The target is a DUF3592 domain-containing protein from Flavobacterium.

Target sequence: MNKMLKYASILLIIISFVSFYRTFQEYKILNSGNKITVSVVSVPISCSESSKISKAYFTFYFNEKKQSKKLEGRCSINVGDKINLITNDSKDVFLFEDEDVYFEFLAGFLIFVAGIYCYYKSNKNI

Starting minibinder sequence: PSEAEKAAAKARIRKYFGMAMKRNIDKVHDFFRQIIGPDEYPQEMEDRVTAFLKAVGEYALENIPADV

Computed backbone of the complex, before any changes:
Amino acid sequence: MNKMLKYASILLIIISFVSFYRTFQEYKILNSGNKITVSVVSVPISCSESSKISKAYFTFYFNEKKQSKKLEGRCSINVGDKINLITNDSKDVFLFEDEDVYFEFLAGFLIFVAGIYCYYKSNKNI
Amino acid sequence: PSEAEKAAAKARIRKYFGMAMKRNIDKVHDFFRQIIGPDEYPQEMEDRVTAFLKAVGEYALENIPADV
Repeated sequence: MNKMLKYASILLIIISFVSFYRTFQEYKILNSGNKITVSVVSVPISCSESSKISKAYFTFYFNEKKQSKKLEGRCSINVGDKINLITNDSKDVFLFEDEDVYFEFLAGFLIFVAGIYCYYKSNKNI
Repeated sequence: PSEAEKAAAKARIRKYFGMAMKRNIDKVHDFFRQIIGPDEYPQEMEDRVTAFLKAVGEYALENIPADV
């Protein structure tokens, strides 16, 4: 019914705003974040797959805290490797130096537009 | 436009929506891991959230127009 489409549309809009907020944080880090070098502590058992539901993470220590980051297809990362990351002032987001967020903004915009459209459609069918 | 072109356009829309939805879901997980902490956001919870959000996206996609 129209109520279900309305709820779905609101959820899409919320998802898009969460996505925009997180992506904007990453954008700021890529432009003006702090460069760090970390040593890899652990890697996932399997890196070479691309269709798994769960994400492949590696771990490292920063300020004596164990942190994790998605490999994002970088299967050449091994235990003991030193890699360069960029982080924010809060030290809770870590990015590779060559990451790009262009497609994430586009994806957020597309889902937002879809959400607005579905919301409009839900009201028109009343 | 030919029937083949209309079918290709519809398939392309479905593909791009799916890719966009996957990226948005991934950012939702990134956000939750950031605010809760990676040890406090287990893989089982991540998988349940993904399944729910994918179902929402698939339902919405069925209601997006097929005019091509």

All structures and binding effects here are computed, not measured, and may be mistaken.

## Step 1

Problem: If asparagine in place of Arg23 and lysine in place of Gln34 were the binder's only mutations, would binding remain the same?

Solution: No, it is predicted to decrease. Asn23 loses the salt bridge to target Glu104. Lys34 gives up hydrogen bonds to target Arg22 and Asp92 and brings positive charge near that arginine. The starting design remains the incumbent, the best so far, on which the next step builds.

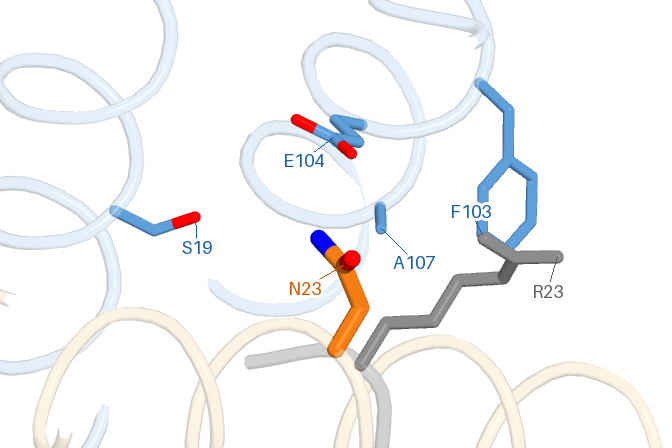
Asparagine (orange) in place of binder Arg23 (gray), with target Ser19, Phe103, Glu104 and Ala107 in blue. Each close-up shows one of several predicted models, with close polar atoms joined by dashes; only those that persist from model to model count as bonds in the text.

## Step 2

Problem: What do isoleucine in place of Arg23 and glutamine in place of Lys54 do to the binder's affinity?

Solution: Predicted affinity is about unchanged, so neither is kept. Ile23 rests against target Glu104 and Ala107 without the salt bridge, suggesting that the bridge is dispensable. Binder position 54 makes no lasting contact either way.

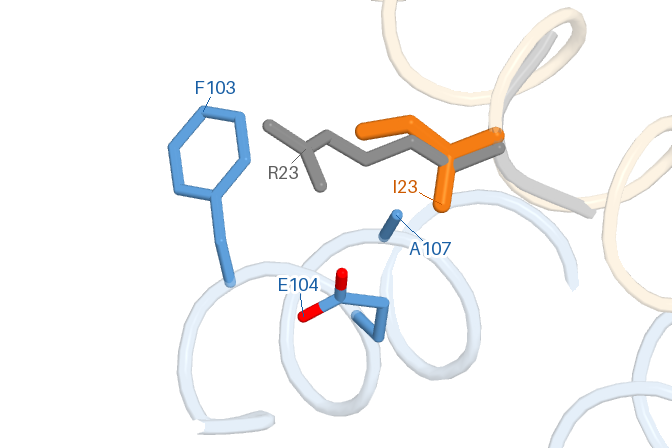
Isoleucine in place of Arg23, beside target Phe103, Glu104 and Ala107.

## Step 3

Problem: Should a binder with tyrosine in place of Leu53 and methionine in place of Tyr59 bind worse than the incumbent?

Solution: Yes, it is predicted to, and both mutations are dropped. Tyr53 reaches target Leu12 as well as Ile15, while Met59 keeps target Met4 but loses Leu5 and Ala8. The cost may come from that lost packing or from setting a hydroxyl among hydrophobic side chains.

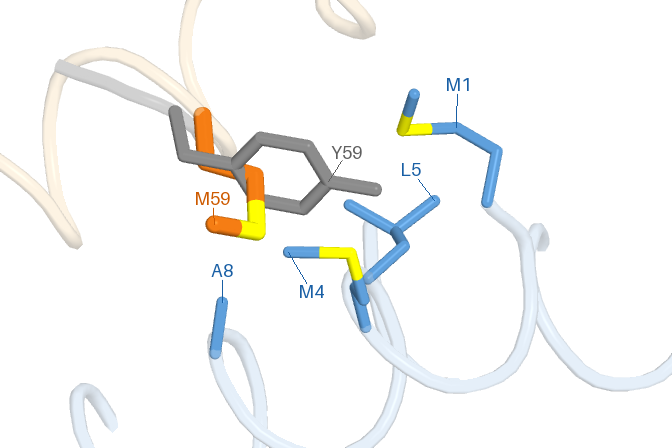
Methionine in place of Tyr59, with target Met1, Met4, Leu5 and Ala8.

## Step 4

Problem: Would you expect asparagine in place of binder Asp47 and glutamine in place of Asn63 to destabilise the complex?

Solution: No, modelled stability stays about the same, and the incumbent stands. Asn47 settles against target Ile53, which the aspartate only grazes. Gln63, a longer amide, preserves the contact with target Leu5 and the backbone hydrogen bond to target Lys121.

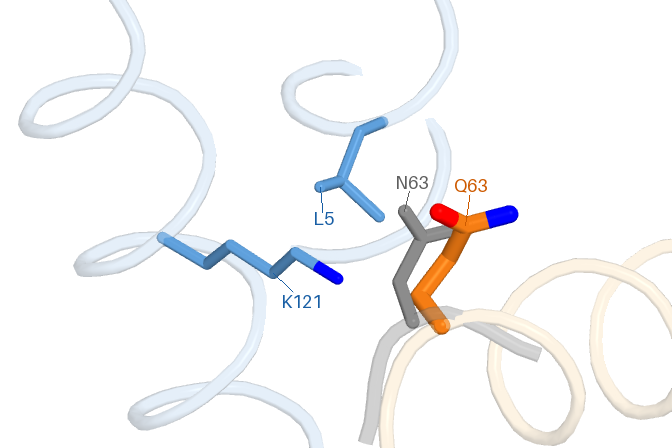
Glutamine in place of Asn63, near target Leu5 and Lys121.

## Step 5

Problem: How would arginine in place of binder Gly18 and asparagine in place of His29 change the interaction?

Solution: They are predicted to strengthen it, and both are carried forward. Neither position steadily touches the target before or after, so direct contacts do not explain the gain. Replacing a flexible glycine may steady the binder's first helix, though the two mutations are not tested separately.

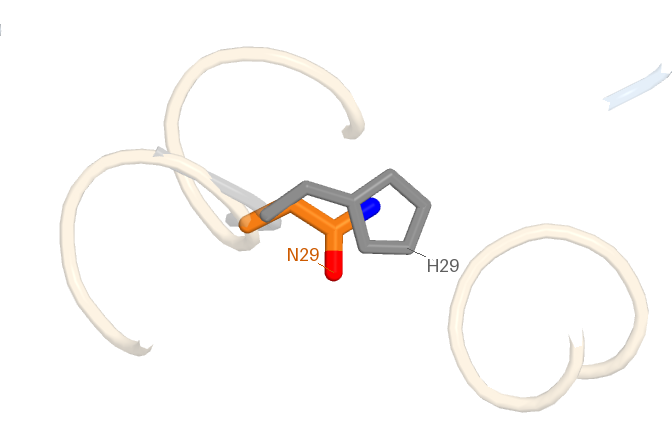
Asparagine in place of His29, with no target residue near enough to show.

## Step 6

Problem: True or false: phenylalanine in place of Leu53 and valine in place of Pro65 in the incumbent would favor binding.

Solution: True, by prediction, and both join the incumbent. Phe53 offers target Ile15 a larger hydrophobic surface than leucine does. Val65 loses proline's contact with target Tyr117, but binder Ile64 now lies against that tyrosine and binder Asp67 hydrogen-bonds to it. Removing proline may let the tail rearrange.

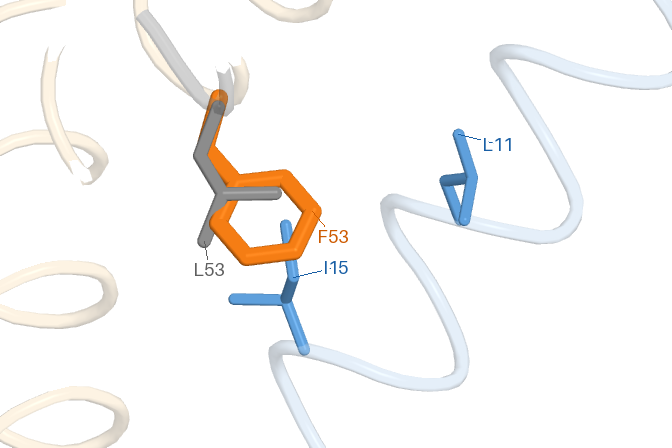
Phenylalanine in place of Leu53, beside target Leu11 and Ile15.

## Step 7

Problem: If glutamate in place of Phe31 and isoleucine in place of Asn63 were the only differences from the incumbent, would binding remain the same?

Solution: No, it is expected to decrease. Glu31 gains a salt bridge to target Arg22, but puts a charge against target Val18 and Tyr21, which probably prefer the ring. Ile63 still touches target Leu5 but loses the backbone hydrogen bond to Lys121. Both are discarded.

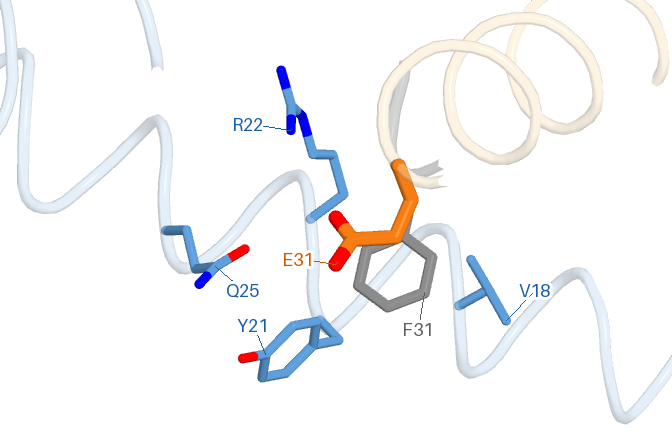
Glutamate in place of Phe31, with target Val18, Tyr21, Arg22 and Gln25.

## Step 8

Problem: What do leucine in place of Phe53 and lysine in place of Tyr59 do to the binder's affinity?

Solution: Computed affinity stays about level, and neither is kept. Leu53 still meets target Ile15, while Lys59 retains target Ala8 but loses Met4 and Leu5. Neither ring seems essential, which casts suspicion on Tyr53 in step 3.

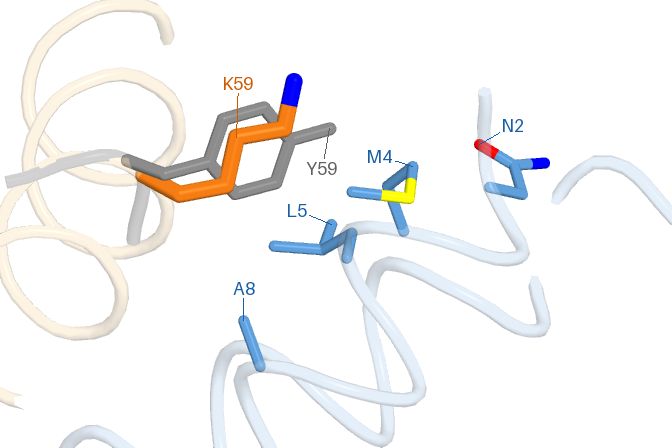
Lysine in place of Tyr59, near target Met4, Leu5 and Ala8.

## Step 9

Problem: Should a binder with phenylalanine in place of Tyr59 and glutamine in place of Asn63 bind worse than the incumbent?

Solution: No, predicted binding is similar, so the incumbent stays. Phe59 covers target Met4, Leu5 and Ala8 as tyrosine does and adds Met1, suggesting that the hydroxyl matters little. Gln63 again reproduces asparagine's contacts.

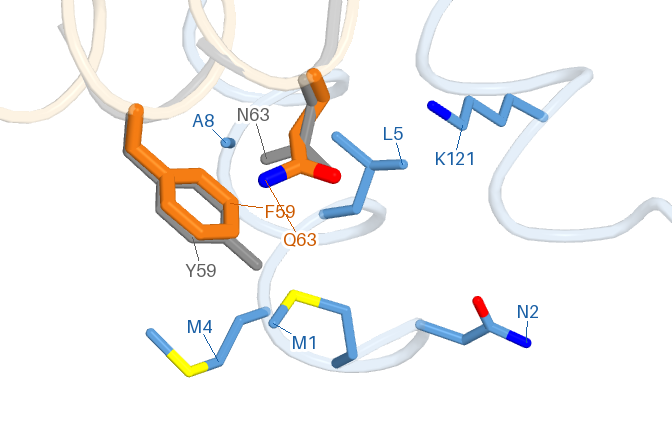
Phenylalanine in place of Tyr59 and glutamine in place of Asn63, with target Met1, Met4, Leu5, Ala8 and Lys121.

## Step 10

Problem: Would you expect tryptophan in place of binder Lys22 and glutamine in place of Lys54 to destabilise the complex?

Solution: No, computed stability is much the same, and neither is adopted. Trp22 removes a like charge near target Lys55 and lies against target Lys52, Ile53 and Lys55, while position 54 still only brushes the surface. Binder Asn24 loses its hydrogen bond to target Ser19, perhaps offsetting any gain.

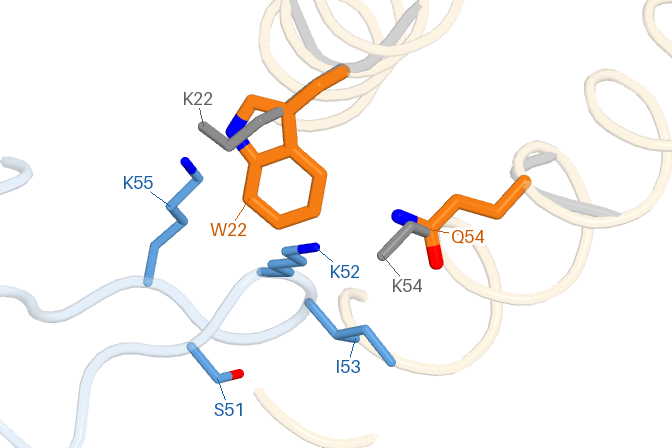
Tryptophan in place of Lys22 and glutamine in place of Lys54, by target Lys52, Ile53 and Lys55.

## Step 11

Problem: How would serine in place of binder Gln34 and proline in place of Asp47 change the interaction?

Solution: They are predicted to weaken it, and are dropped. Ser34 appears too short for glutamine's hydrogen bonds to target Arg22 and Asp92. Pro47 loses the incumbent's contact with target Ile53 and hydrogen bond to Ser54, and may distort the binder's second helix.

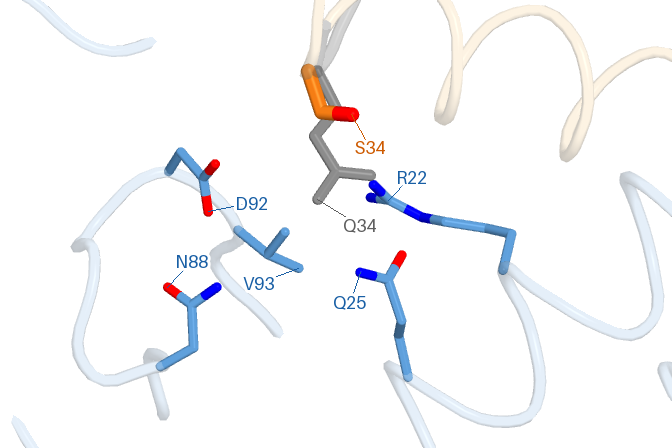
Serine in place of Gln34, with target Arg22, Asp92 and Val93.

## Step 12

Problem: True or false: isoleucine in place of Arg23 and glutamine in place of Asn63 in the incumbent would favor binding.

Solution: False; predicted binding is essentially unaffected, and the incumbent stands. Ile23 again trades the salt bridge with target Glu104 for packing against it, and Gln63 keeps its hold on target Leu5 and Lys121.

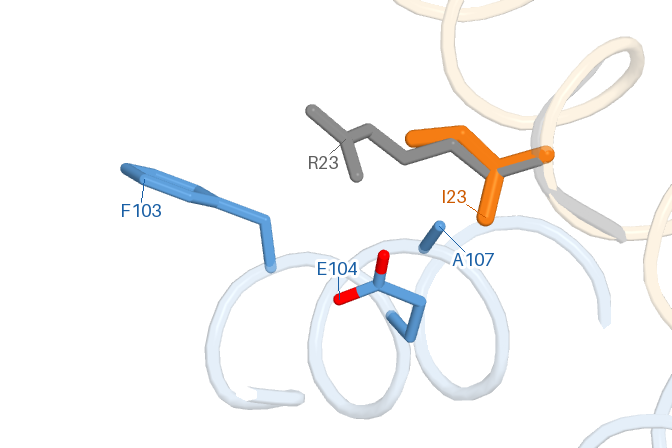
Isoleucine in place of Arg23, near target Phe103, Glu104 and Ala107.

## Step 13

Problem: If valine in place of Ala60 and glutamine in place of Asn63 were the only differences from the incumbent, would binding remain the same?

Solution: Yes, roughly, according to the prediction, so neither is kept. Val60 reaches target Ala8 and Cys118 besides Leu12, and Gln63 maintains the existing contacts. Extra bulk seems to fit at position 60 without evident benefit.

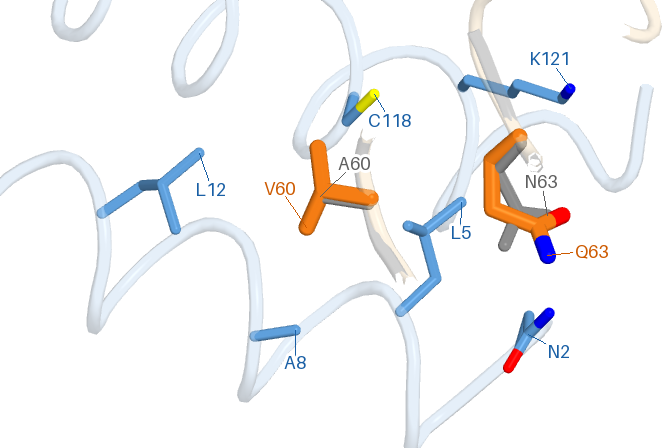
Valine in place of Ala60 and glutamine in place of Asn63, with target Leu5, Ala8, Leu12, Cys118 and Lys121.

## Step 14

Problem: What do valine in place of Arg33 and methionine in place of Gln34 do to the binder's affinity?

Solution: They lower predicted affinity and are discarded. Val33 loses the contact with target Tyr57 and the hydrogen bond to Ser68. Met34 touches target Gln25 instead of bonding to Arg22 and Asp92. This polar patch seems poorly served by hydrophobic side chains.

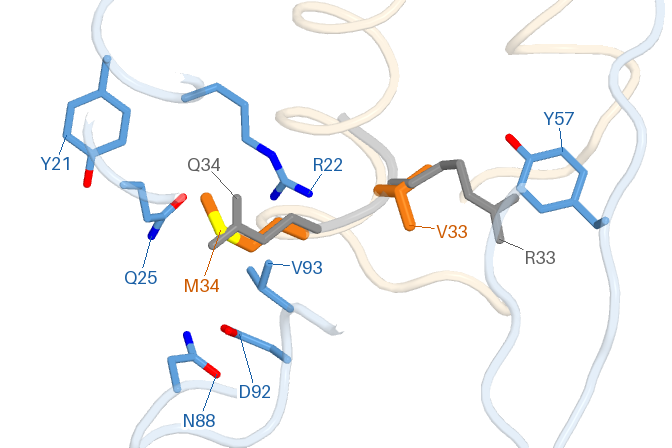
Valine in place of Arg33 and methionine in place of Gln34, with target Arg22, Gln25, Tyr57 and Asp92.

## Step 15

Problem: Should a binder with glycine in place of Arg23 and arginine in place of Gln34 bind worse than the incumbent?

Solution: Yes, worse binding is predicted, and the incumbent stays. Gly23 lets go of target Phe103, Glu104 and Ala107 and may loosen its helix. Arg34 forms a salt bridge with target Asp92 and a hydrogen bond to Gln25, but now confronts target Arg22 with a like charge.

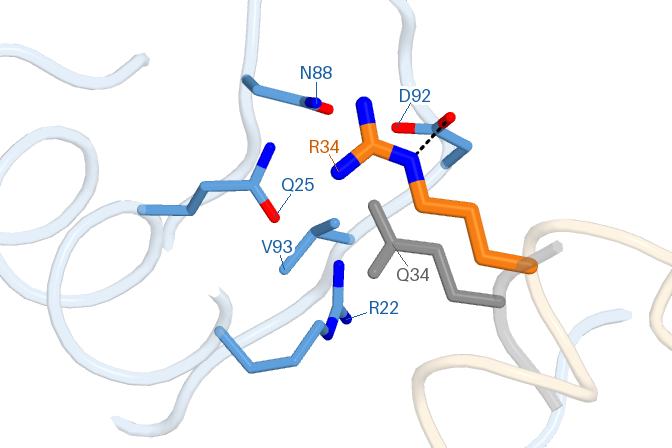
Arginine in place of Gln34, beside target Arg22, Gln25 and Asp92.

## Step 16

Problem: Would you expect tryptophan in place of binder Tyr16 and lysine in place of Gln34 to destabilise the complex?

Solution: Yes, the modelled complex is less stable, and neither is kept. Trp16 makes fuller contact with target Leu110, but Lys34 again exchanges hydrogen bonds for likely repulsion from target Arg22, making it the more probable cause.

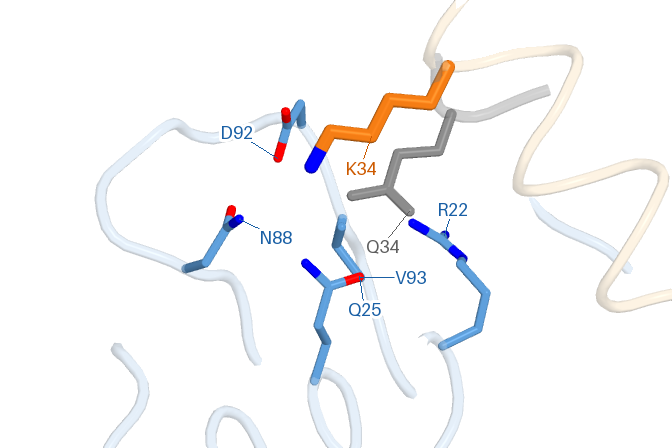
Lysine in place of Gln34, near target Arg22, Asp92 and Val93.

## What the target wants

The best design is the incumbent from step 6, predicted to bind far better than the start. It carries arginine in place of Gly18, asparagine in place of His29, phenylalanine in place of Leu53 and valine in place of Pro65.

Final sequence: PSEAEKAAAKARIRKYFRMAMKRNIDKVNDFFRQIIGPDEYPQEMEDRVTAFFKAVGEYALENIVADV

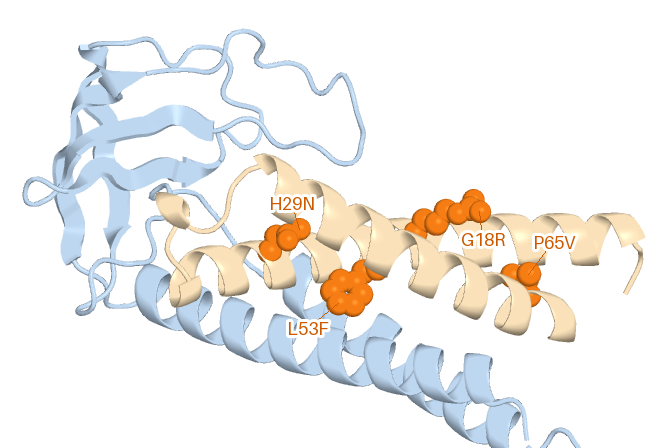
The final complex, with the target pale blue, the binder pale orange and side chains that differ from the start as orange spheres.

The predictions favor a hydrophobic face against the target's helices, formed by binder Phe17, Ala20, Met21, Val28, Phe31, Phe52, Phe53, Val56 and Ala60, though most of these are never mutated. Polar contacts accompany it: binder Asn24, Lys27, Arg33 and Asp47 meet target Ser19, Glu26, Ser68 and Ser54, respectively. In the tail, binder Ile64 and Asp67 engage target Tyr117.

The clearest preference is for glutamine at binder position 34, whose neutral amide can bond to both target Arg22 and Asp92. Every replacement is predicted to bind worse, although each comes with a second mutation. The binder appears to tolerate isoleucine at 23, leucine at 53, phenylalanine or lysine at 59, valine at 60 and glutamine at 63. On the evidence of paired mutations, the predictions disfavor positive charge at 34, glutamate at 31, valine at 33, tyrosine at 53, isoleucine at 63, and helix-disrupting glycine at 23 or proline at 47.